# Reading a Mixed Surface: An Antibody Fv Against a Bacterial C2H2-Type Domain

The surface covered by this binder is mixed: exposed aromatic rings, a cluster of acidic side chains, a polar serine-rich loop and a small hydrophobic helix face. It belongs to a C2H2-type domain-containing protein from Bacteria, possibly one domain of it. All structures and outcomes below were computed, and none was measured.

Target sequence: MYKCPVCGYKGLEAPPYESGSPSFEICPSCGTEFGYDDAETDHATLRHVWIEAGAKWWSSSTCPPPGWNPYEQLREAKLPSN

The binder is an antibody Fv whose heavy and light chains are marked H: and L:. Residues are numbered sequentially along each chain, not by an antibody scheme.

Starting design: VH: EVQLQQSGPELVKPGASVKMSCKASGYTFKKSIIHWVKQKPGQGLEWIGYILIKDDDAKYNEKFKGKATLTSDKSSSTAYMELSSLTSEDSAVYYCARGRSLRYWGQGTLVTVSA VL: DIVMTQSPATLSVTPGDRVSLSCRASQSVGLAFHWYRQKSHESPRLLIKYASLLSSGIPSRFSGSGSGSDFTLSINSVEPEDVGVYYCQNYKDYPITFGSGTKLEIK

Folding the sequences together gives this model.
Amino acid sequence: MYKCPVCGYKGLEAPPYESGSPSFEICPSCGTEFGYDDAETDHATLRHVWIEAGAKWWSSSTCPPPGWNPYEQLREAKLPSN
Amino acid sequence: EVQLQQSGPELVKPGASVKMSCKASGYTFKKSIIHWVKQKPGQGLEWIGYILIKDDDAKYNEKFKGKATLTSDKSSSTAYMELSSLTSEDSAVYYCARGRSLRYWGQGTLVTVSA
Amino acid sequence: DIVMTQSPATLSVTPGDRVSLSCRASQSVGLAFHWYRQKSHESPRLLIKYASLLSSGIPSRFSGSGSGSDFTLSINSVEPEDVGVYYCQNYKDYPITFGSGTKLEIK
């Protein structure tokens, strides 16, 4: 399992990038598609947008981990919450 | 280069159904999200829903539940929308669009519902 | 549903004018907000993403500002090819909603 560089979610099935090549995976937590959304917008900006929109769990098909808290996720990943 | 090619115009009668297609060019179709948007002639844009291709999972605007059905075929890189029980209110151009910021749009499919 | 209210409905201008288009959300959308332009007989085109970031290929005369519930699209010197209908969009919550549009036309 791999970590999302935008929101800190730790359950990605593939690394966002491998040898410079994007996975095109969509993070279920923040909804970022690697290789598309982050091609022209950096991860810090995408994180800020996600937080300002309420840091909501994005996926309707993947449930959040039990007890999921987006601010704890950010803190554990050592990412800014603001 | 991302391109979305939509099926041609449809002239249909009230009460019928229509199924339109949105064919994507690109490796990422299998993991992507395709949105569908309605625009009645001379009017604004109305979001119908999206389909997340990886999981074949669709989310609908409540206004279109029961009207629209979103499906996909990964092998042909094609998303589909079916509209049922057509009325004159369904006469519109229907667009598919890719991604969260809707950067790539198809050319639209004109549906005309006429007695 | 988040209601997006655009004003004015129509804006008639002369080439070279500086113009501003307004969009107000019925509740805060943070920065989950985009602007599109639709030319006659064409699909919408993404102009500005996340309130202020120009999409690839969009001229620098376009800019966006605002956050939360009040947003502005500015064109610092209108050109004839800017004619069309401009739509704002909420992407914070489902359903995704668009404003009713501002038609930009040349006198």

In the starting model, the heavy chain met the rings of F24, Y36 and W58, the acids E13, E33 and E40, and S61. The light chain lay along the target helix at L46, V49 and A53, and also reached E40 and K56. Each design below was compared with the best one so far, the baseline.

## L:K92A and L:Y94H

This design changed two CDR-L3 residues, with mutations L:K92A and L:Y94H. The modelled interface deteriorated. In the baseline, L:K92 lay against the target's A53, while L:Y94 only grazed W58. Alanine at 92 kept slight contact with A53 and K56, and histidine at 94 had no steady partner. The shorter alanine side chain may have given up useful packing, but the two mutations were not separated. The baseline stayed as it was.

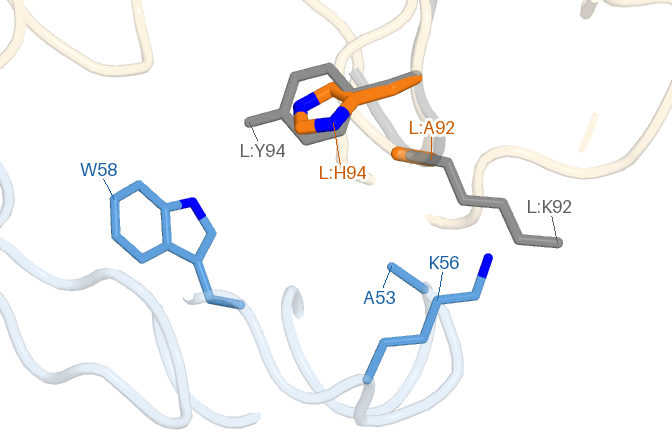
L:K92A and L:Y94H near target residues A53, K56 and W58, with old side chains gray, new ones orange and the target's blue. Here and below, any dashes link polar atoms that lie close in one sampled model; the text goes by what most predictions agree on, which may be fewer bonds.

## H:L52S, H:D55N, L:Y50L and L:D93E

Here H:L52S and H:D55N altered CDR-H2, L:Y50L altered CDR-L2 and L:D93E altered CDR-L3. The design was computed to be strongly unfavorable. H:S52 lost the packing that H:L52 had made with W58. H:N55 kept a hydrogen bond to S61 but not the packing there, and L:E93 preserved the salt bridge with K56. L:Y50 had covered both L46 and V49, whereas L:L50 covered only V49. The smaller, non-aromatic leucine probably offered the helix less surface, though the loss belongs to the whole set. The baseline was retained.

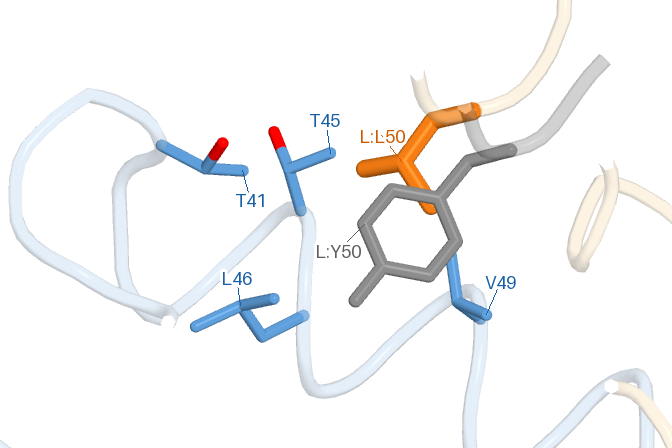
L:Y50L beside target residues T41, T45, L46 and V49.

## H:T28D, H:D57Y, H:S101T and H:L102F

This design combined H:T28D in CDR-H1, H:D57Y in CDR-H2, and H:S101T and H:L102F in CDR-H3. It outperformed the baseline in silico by a large margin. H:D57 had packed against S61 alone. H:Y57 covered S60 and S61 and its side chain hydrogen-bonded to the backbone of S60, perhaps because tyrosine combines a broad ring with a polar hydroxyl. H:D28 still lay against F24, as threonine had, while H:T101 and H:F102 made only light contact around Y36. No single mutation can claim the gain. All four were carried forward into the new baseline.

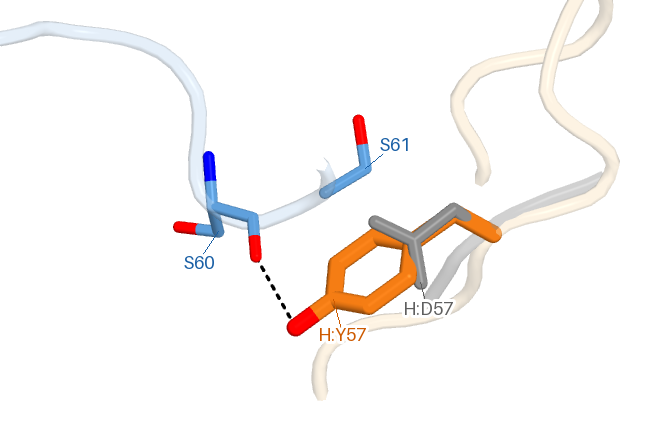
H:D57Y at target residues S60 and S61.

## H:Y57I, H:R98Y, L:K92G and L:Y94K

The next design placed H:Y57I in CDR-H2, H:R98Y in CDR-H3, and L:K92G and L:Y94K in CDR-L3. In silico, it underperformed badly. H:I57 kept contact with S61 but lost S60 and the hydrogen bond to its backbone. H:R98 had formed a salt bridge with E33; H:Y98 made a hydrogen bond there instead and still packed against Y36. Losing a positive charge opposite this acid was plausibly costly. L:G92 lost the contact with A53, and L:K94 merely grazed S60. The four effects cannot be separated, and the baseline held.

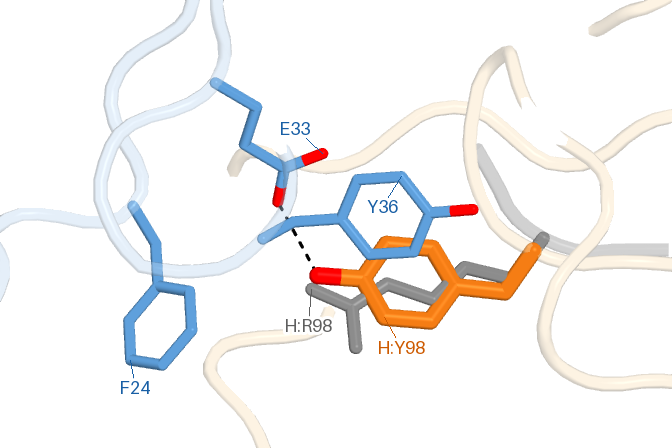
H:R98Y with target residues F24, E33 and Y36.

## H:K54G, H:Y57D, L:F33L and L:Y94H

H:K54G and H:Y57D changed CDR-H2, L:F33L changed CDR-L1 and L:Y94H changed CDR-L3. The modelled interface deteriorated sharply. H:K54 had formed a salt bridge with E13, which glycine, having no side chain, could not replace; that may be part of the cost. H:D57, the starting residue restored, hydrogen-bonded to S60 and S61, so polar contacts at this position were not lacking. Elsewhere, H:K31 lost its contacts with S23 and F24. L:33 had no steady target contact before or after. The design was not carried forward.

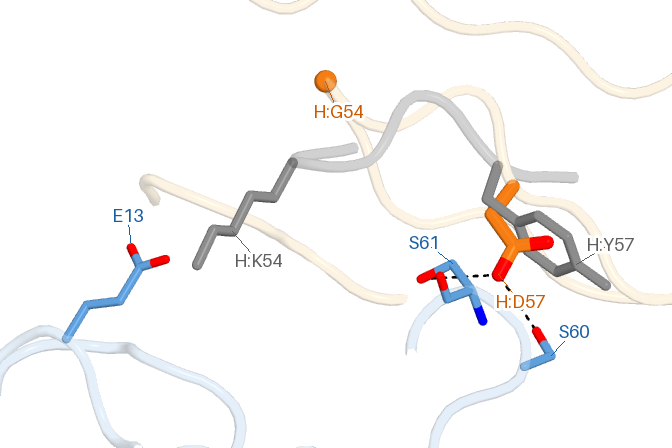
H:Y57D and H:K54G around target residues E13, S60 and S61.

## H:Y50M, H:R103K, H:Y104I and L:Y94H

This design joined H:Y50M in CDR-H2 with H:R103K and H:Y104I in CDR-H3 and L:Y94H in CDR-L3. It was computed to be unfavorable. H:M50 lost the hydrogen bond that tyrosine had made to S60. H:K103 retained the salt bridge with E40 but not the hydrogen bond from its backbone to Y36, and H:I104 gave up most of the packing on Y36. L:H94 made only slight contact with S60. The contacts do not show which change mattered most. The baseline was unchanged.

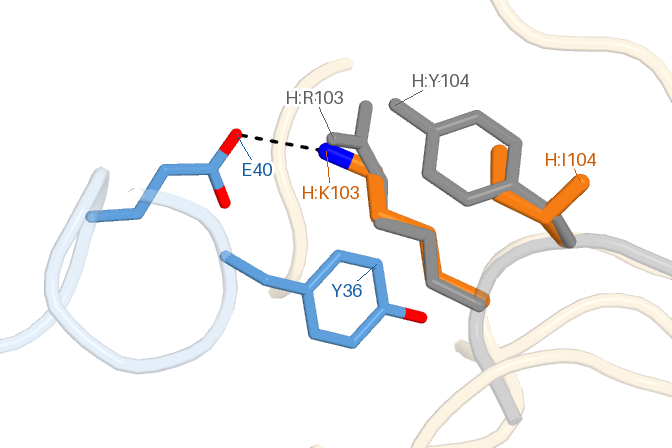
H:R103K and H:Y104I near target residues Y36 and E40.

## H:R103G and L:A32I

Two mutations were made: H:R103G in CDR-H3 and L:A32I in CDR-L1. The modelled interface improved. H:G103 lost arginine's salt bridge with E40, although its backbone still hydrogen-bonded to Y36. L:A32 had made no steady contact, whereas L:I32 packed against V49 and A53. The larger hydrophobic side chain probably suited this part of the helix, but neither mutation was tested alone. Both were carried forward in a new baseline.

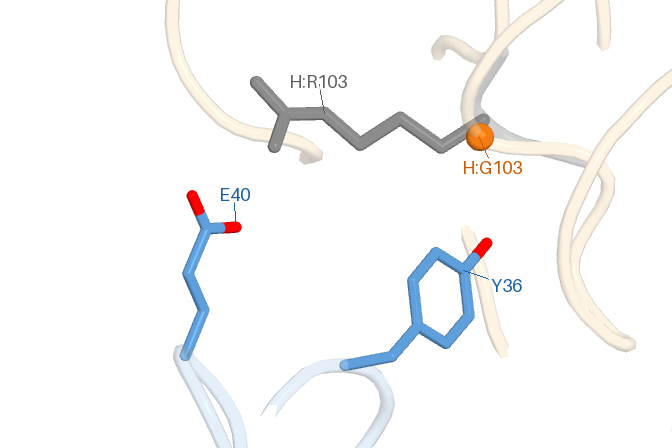
H:R103G with target residues Y36 and E40.

## H:Y27D, H:Y57H, L:Y50L and L:S55T

H:Y27D lay in CDR-H1, H:Y57H in CDR-H2, and L:Y50L and L:S55T in CDR-L2. This design fell far behind the baseline in silico. H:D27 still lay against F24, and H:H57 kept its contacts with S60 and S61 while adding a hydrogen bond to S60. L:T55 grazed E40 just as serine had. The clearest loss was at L:L50, which again covered V49 without L46; less helix coverage may have contributed, but the contacts leave much of the large drop unexplained. The baseline remained.

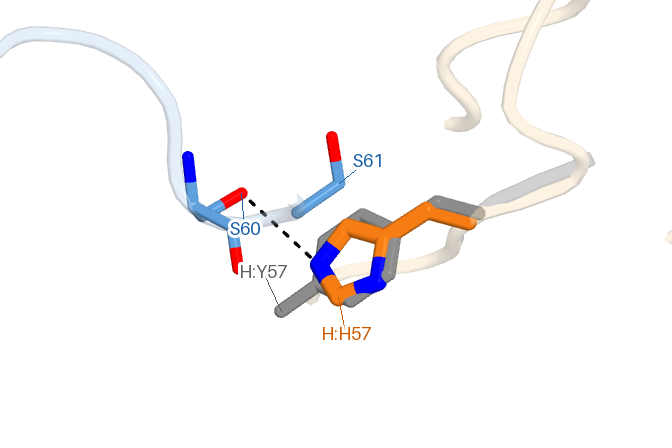
H:Y57H against target residues S60 and S61.

## H:Y27F and L:D93P

This design carried H:Y27F in CDR-H1 and L:D93P in CDR-L3. Its computed standing was essentially level with the baseline. H:F27 touched F24 more lightly than tyrosine had. L:D93 had only grazed K56 in this baseline, so replacing it with uncharged proline probably removed little. The baseline was kept.

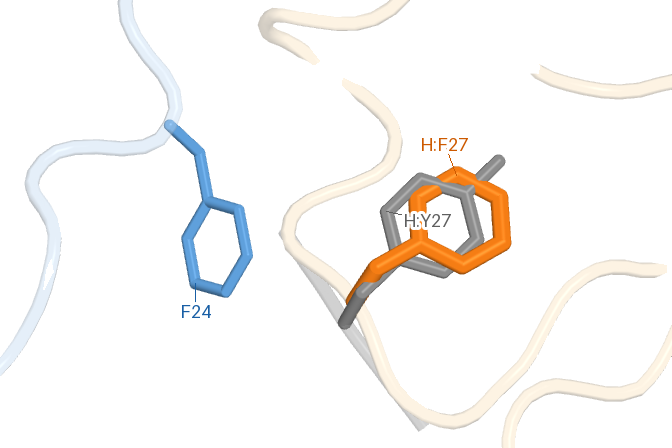
H:Y27F facing target residue F24.

## H:L52H, L:G30A, L:Y94H and L:I96A

The mutations were H:L52H in CDR-H2, L:G30A in CDR-L1, and L:Y94H and L:I96A in CDR-L3. The design was computed to be favorable relative to the baseline. H:H52 made light contacts with I26, W58 and S61, where leucine had grazed I26 and S61. L:A30 packed against A53, which glycine had not; its small nonpolar side chain may have helped there. L:H94 grazed S60, and L:96 had no steady contact in either form. Some heavy-chain contacts disappeared, including the hydrogen bonds from H:Y50 and H:Y57 to S60. The gain belongs to the group, and all four mutations entered the new baseline.

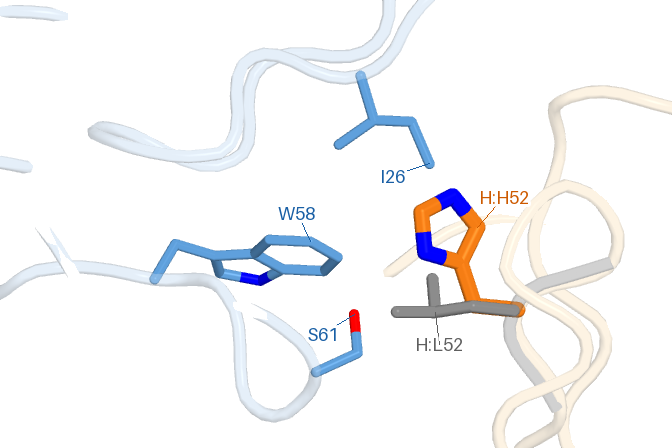
H:L52H beside target residues I26, W58 and S61.

## H:Y104S and L:I32V

H:Y104S changed CDR-H3 and L:I32V changed CDR-L1. The modelled interface was nearly unchanged overall. H:S104 lost the packing of tyrosine on Y36, and L:V32 touched V49 and A53 only lightly. New packing by L:A30 on E52 and L:K92 on A53 may have offset these losses. The baseline was not replaced.

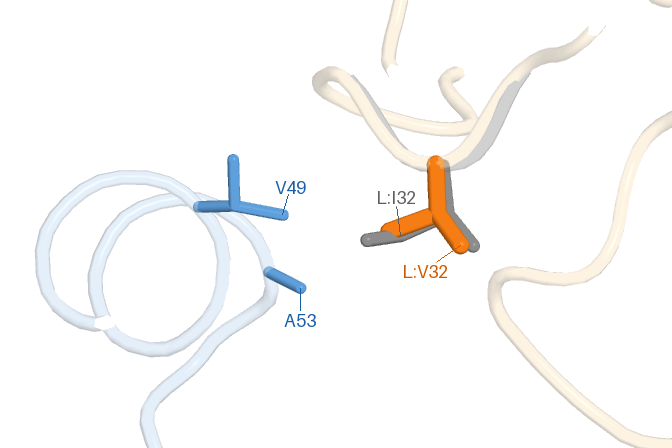
L:I32V near target residues V49 and A53.

## L:L31Y and L:I32V

Both mutations, L:L31Y and L:I32V, sat in CDR-L1. In silico, the design performed about as well as the baseline. L:Y31 kept the contact with V49 and also reached E52, while L:V32 again made lighter contact than isoleucine. Valine is still nonpolar, which may be why the helix tolerated it. The baseline continued.

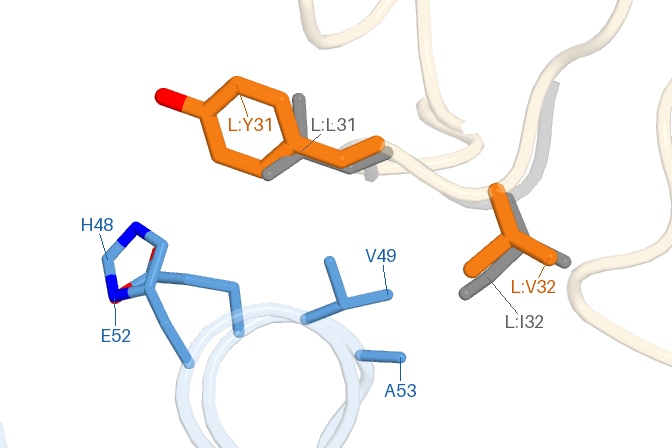
L:L31Y and L:I32V along target residues H48, V49, E52 and A53.

## H:S32A, H:Y50W, H:D55G and L:D93E

This design combined H:S32A in CDR-H1, H:Y50W and H:D55G in CDR-H2, and L:D93E in CDR-L3. It underperformed the baseline in silico. H:D55 had hydrogen-bonded to S61 and packed against it; glycine, without a side chain, lost both contacts, a plausible part of the decline. L:E93 lost the salt bridge with K56, although the same residue had kept it in an earlier design. H:A32 and H:W50 made only light contacts. The causes remain mixed, and the baseline stood.

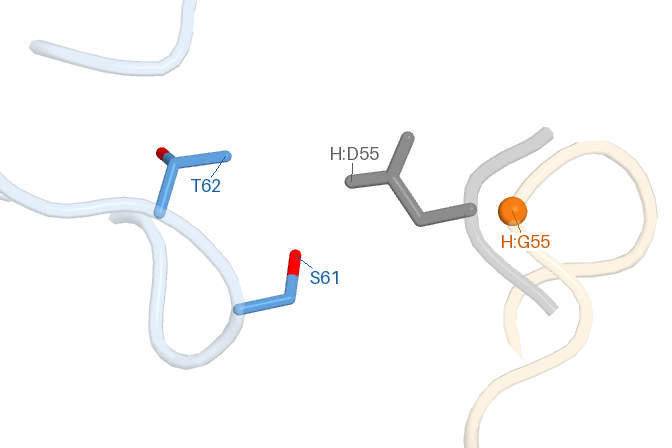
H:D55G at target residues S61 and T62.

## H:T101V and L:I32E

H:T101V altered CDR-H3 and L:I32E altered CDR-L1. The modelled interface deteriorated. H:T101 had hydrogen-bonded to Y36; with valine, the bond came from the binder's backbone instead. L:I32 had packed against A53, whereas L:E32 lay against V49. A charged side chain is probably a poor match for that nonpolar neighbor. H:R100 also lost its salt bridge with D37, so the decline cannot be pinned on one mutation. The baseline was retained.

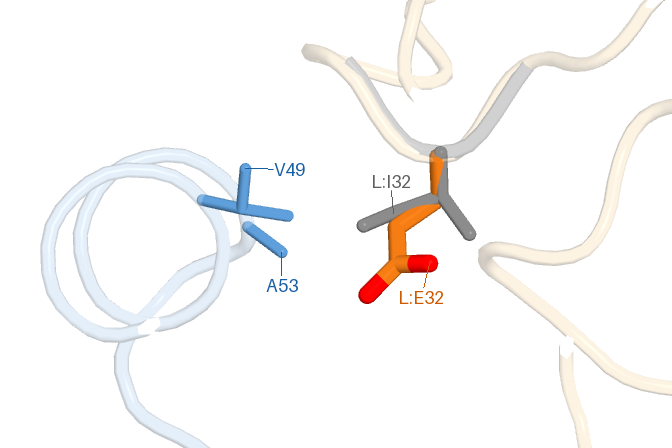
L:I32E with target residues V49 and A53.

## H:I33M and H:F102K

The two mutations were H:I33M in CDR-H1 and H:F102K in CDR-H3. The computed result was close to that of the baseline. H:M33 kept the packing on I26 and added W58, in keeping with another nonpolar side chain at this site. H:K102 hydrogen-bonded to Y36 through its backbone, where phenylalanine had only grazed it. These extra contacts brought no clear predicted benefit, and the baseline stayed in place.

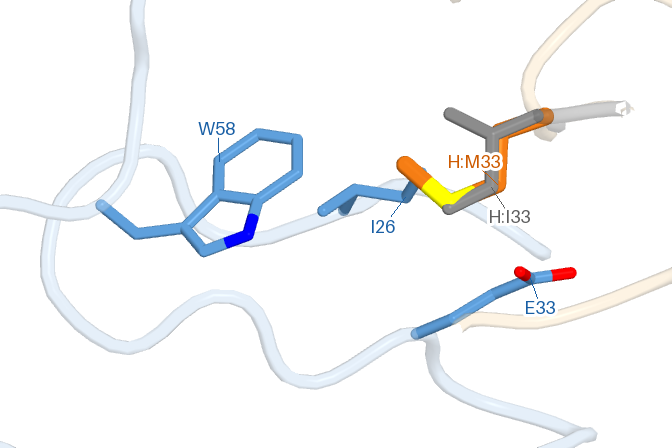
H:I33M among target residues I26, E33 and W58.

## H:Y50H, H:H52F, H:T101I and L:L53N

This design paired H:Y50H and H:H52F in CDR-H2 with H:T101I in CDR-H3 and L:L53N in CDR-L2. It was computed to be far less favorable than the baseline. Yet H:H50 hydrogen-bonded to S60, and H:F52 packed against W58, S60 and S61. H:I101 kept only a backbone hydrogen bond to Y36, and L:N53 grazed T41 and T45 much as leucine had. The contacts do not explain so large a drop. The baseline was unchanged.

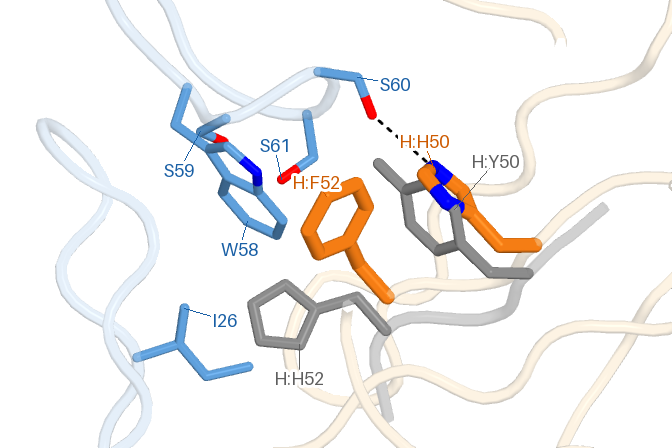
H:H52F and H:Y50H around target residues I26, W58, S59, S60 and S61.

## The final design

The overall best was the design that introduced H:L52H, L:G30A, L:Y94H and L:I96A on top of the earlier accepted mutations. It was predicted to be far better than the starting design, with a confidently modelled interface.

Final design: VH: EVQLQQSGPELVKPGASVKMSCKASGYDFKKSIIHWVKQKPGQGLEWIGYIHIKDDYAKYNEKFKGKATLTSDKSSSTAYMELSSLTSEDSAVYYCARGRTFGYWGQGTLVTVSA VL: DIVMTQSPATLSVTPGDRVSLSCRASQSVALIFHWYRQKSHESPRLLIKYASLLSSGIPSRFSGSGSGSDFTLSINSVEPEDVGVYYCQNYKDHPATFGSGTKLEIK

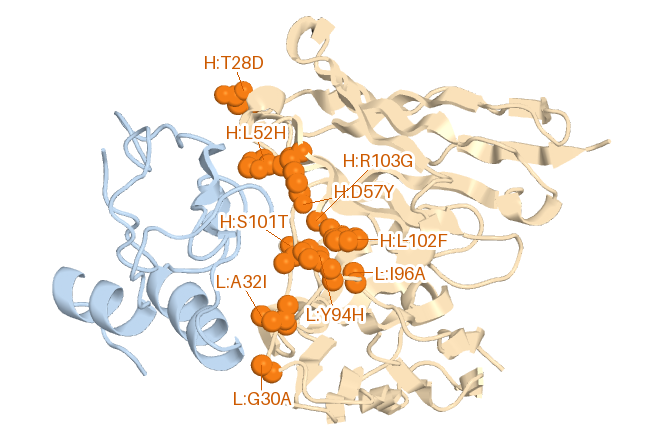
The whole final complex, with the target pale blue, the binder pale orange and side chains that differ from the start shown as orange spheres.

## What this target wants from a binder

The predictions favored matching each patch of the surface with its own chemistry. Near the acids, positive charge looked useful at H:K54, facing E13 and E25, and at H:R98, facing E33; designs that removed either charge fell far behind, always alongside other mutations. Charge was not needed everywhere, since H:R103G belonged to an improved design despite losing a salt bridge with E40.

At the serine loop, tyrosine was the preferred H:57 residue, and aspartate at H:55 supplied contacts with S61. Isoleucine, aspartate and histidine at H:57 all appeared in much weaker designs, though never alone. At F24, H:Y27 and H:D28 both made contact, and phenylalanine at H:27 was tolerated.

Along the helix, the predictions favored nonpolar side chains at L:30 and L:32, with valine tolerated at L:32 and glutamate best avoided. Tyrosine at L:50 covered both L46 and V49; both designs with leucine there did much worse.

Other positions call for caution. L:Y94H appeared in weaker designs and in an improved one, so it is no reliable guide. H:Y104 packed against Y36, yet serine there came with no clear loss. At H:52, histidine accompanied a gain, while phenylalanine made more contacts in a far weaker design. A longer list of contacts did not by itself predict a better binder.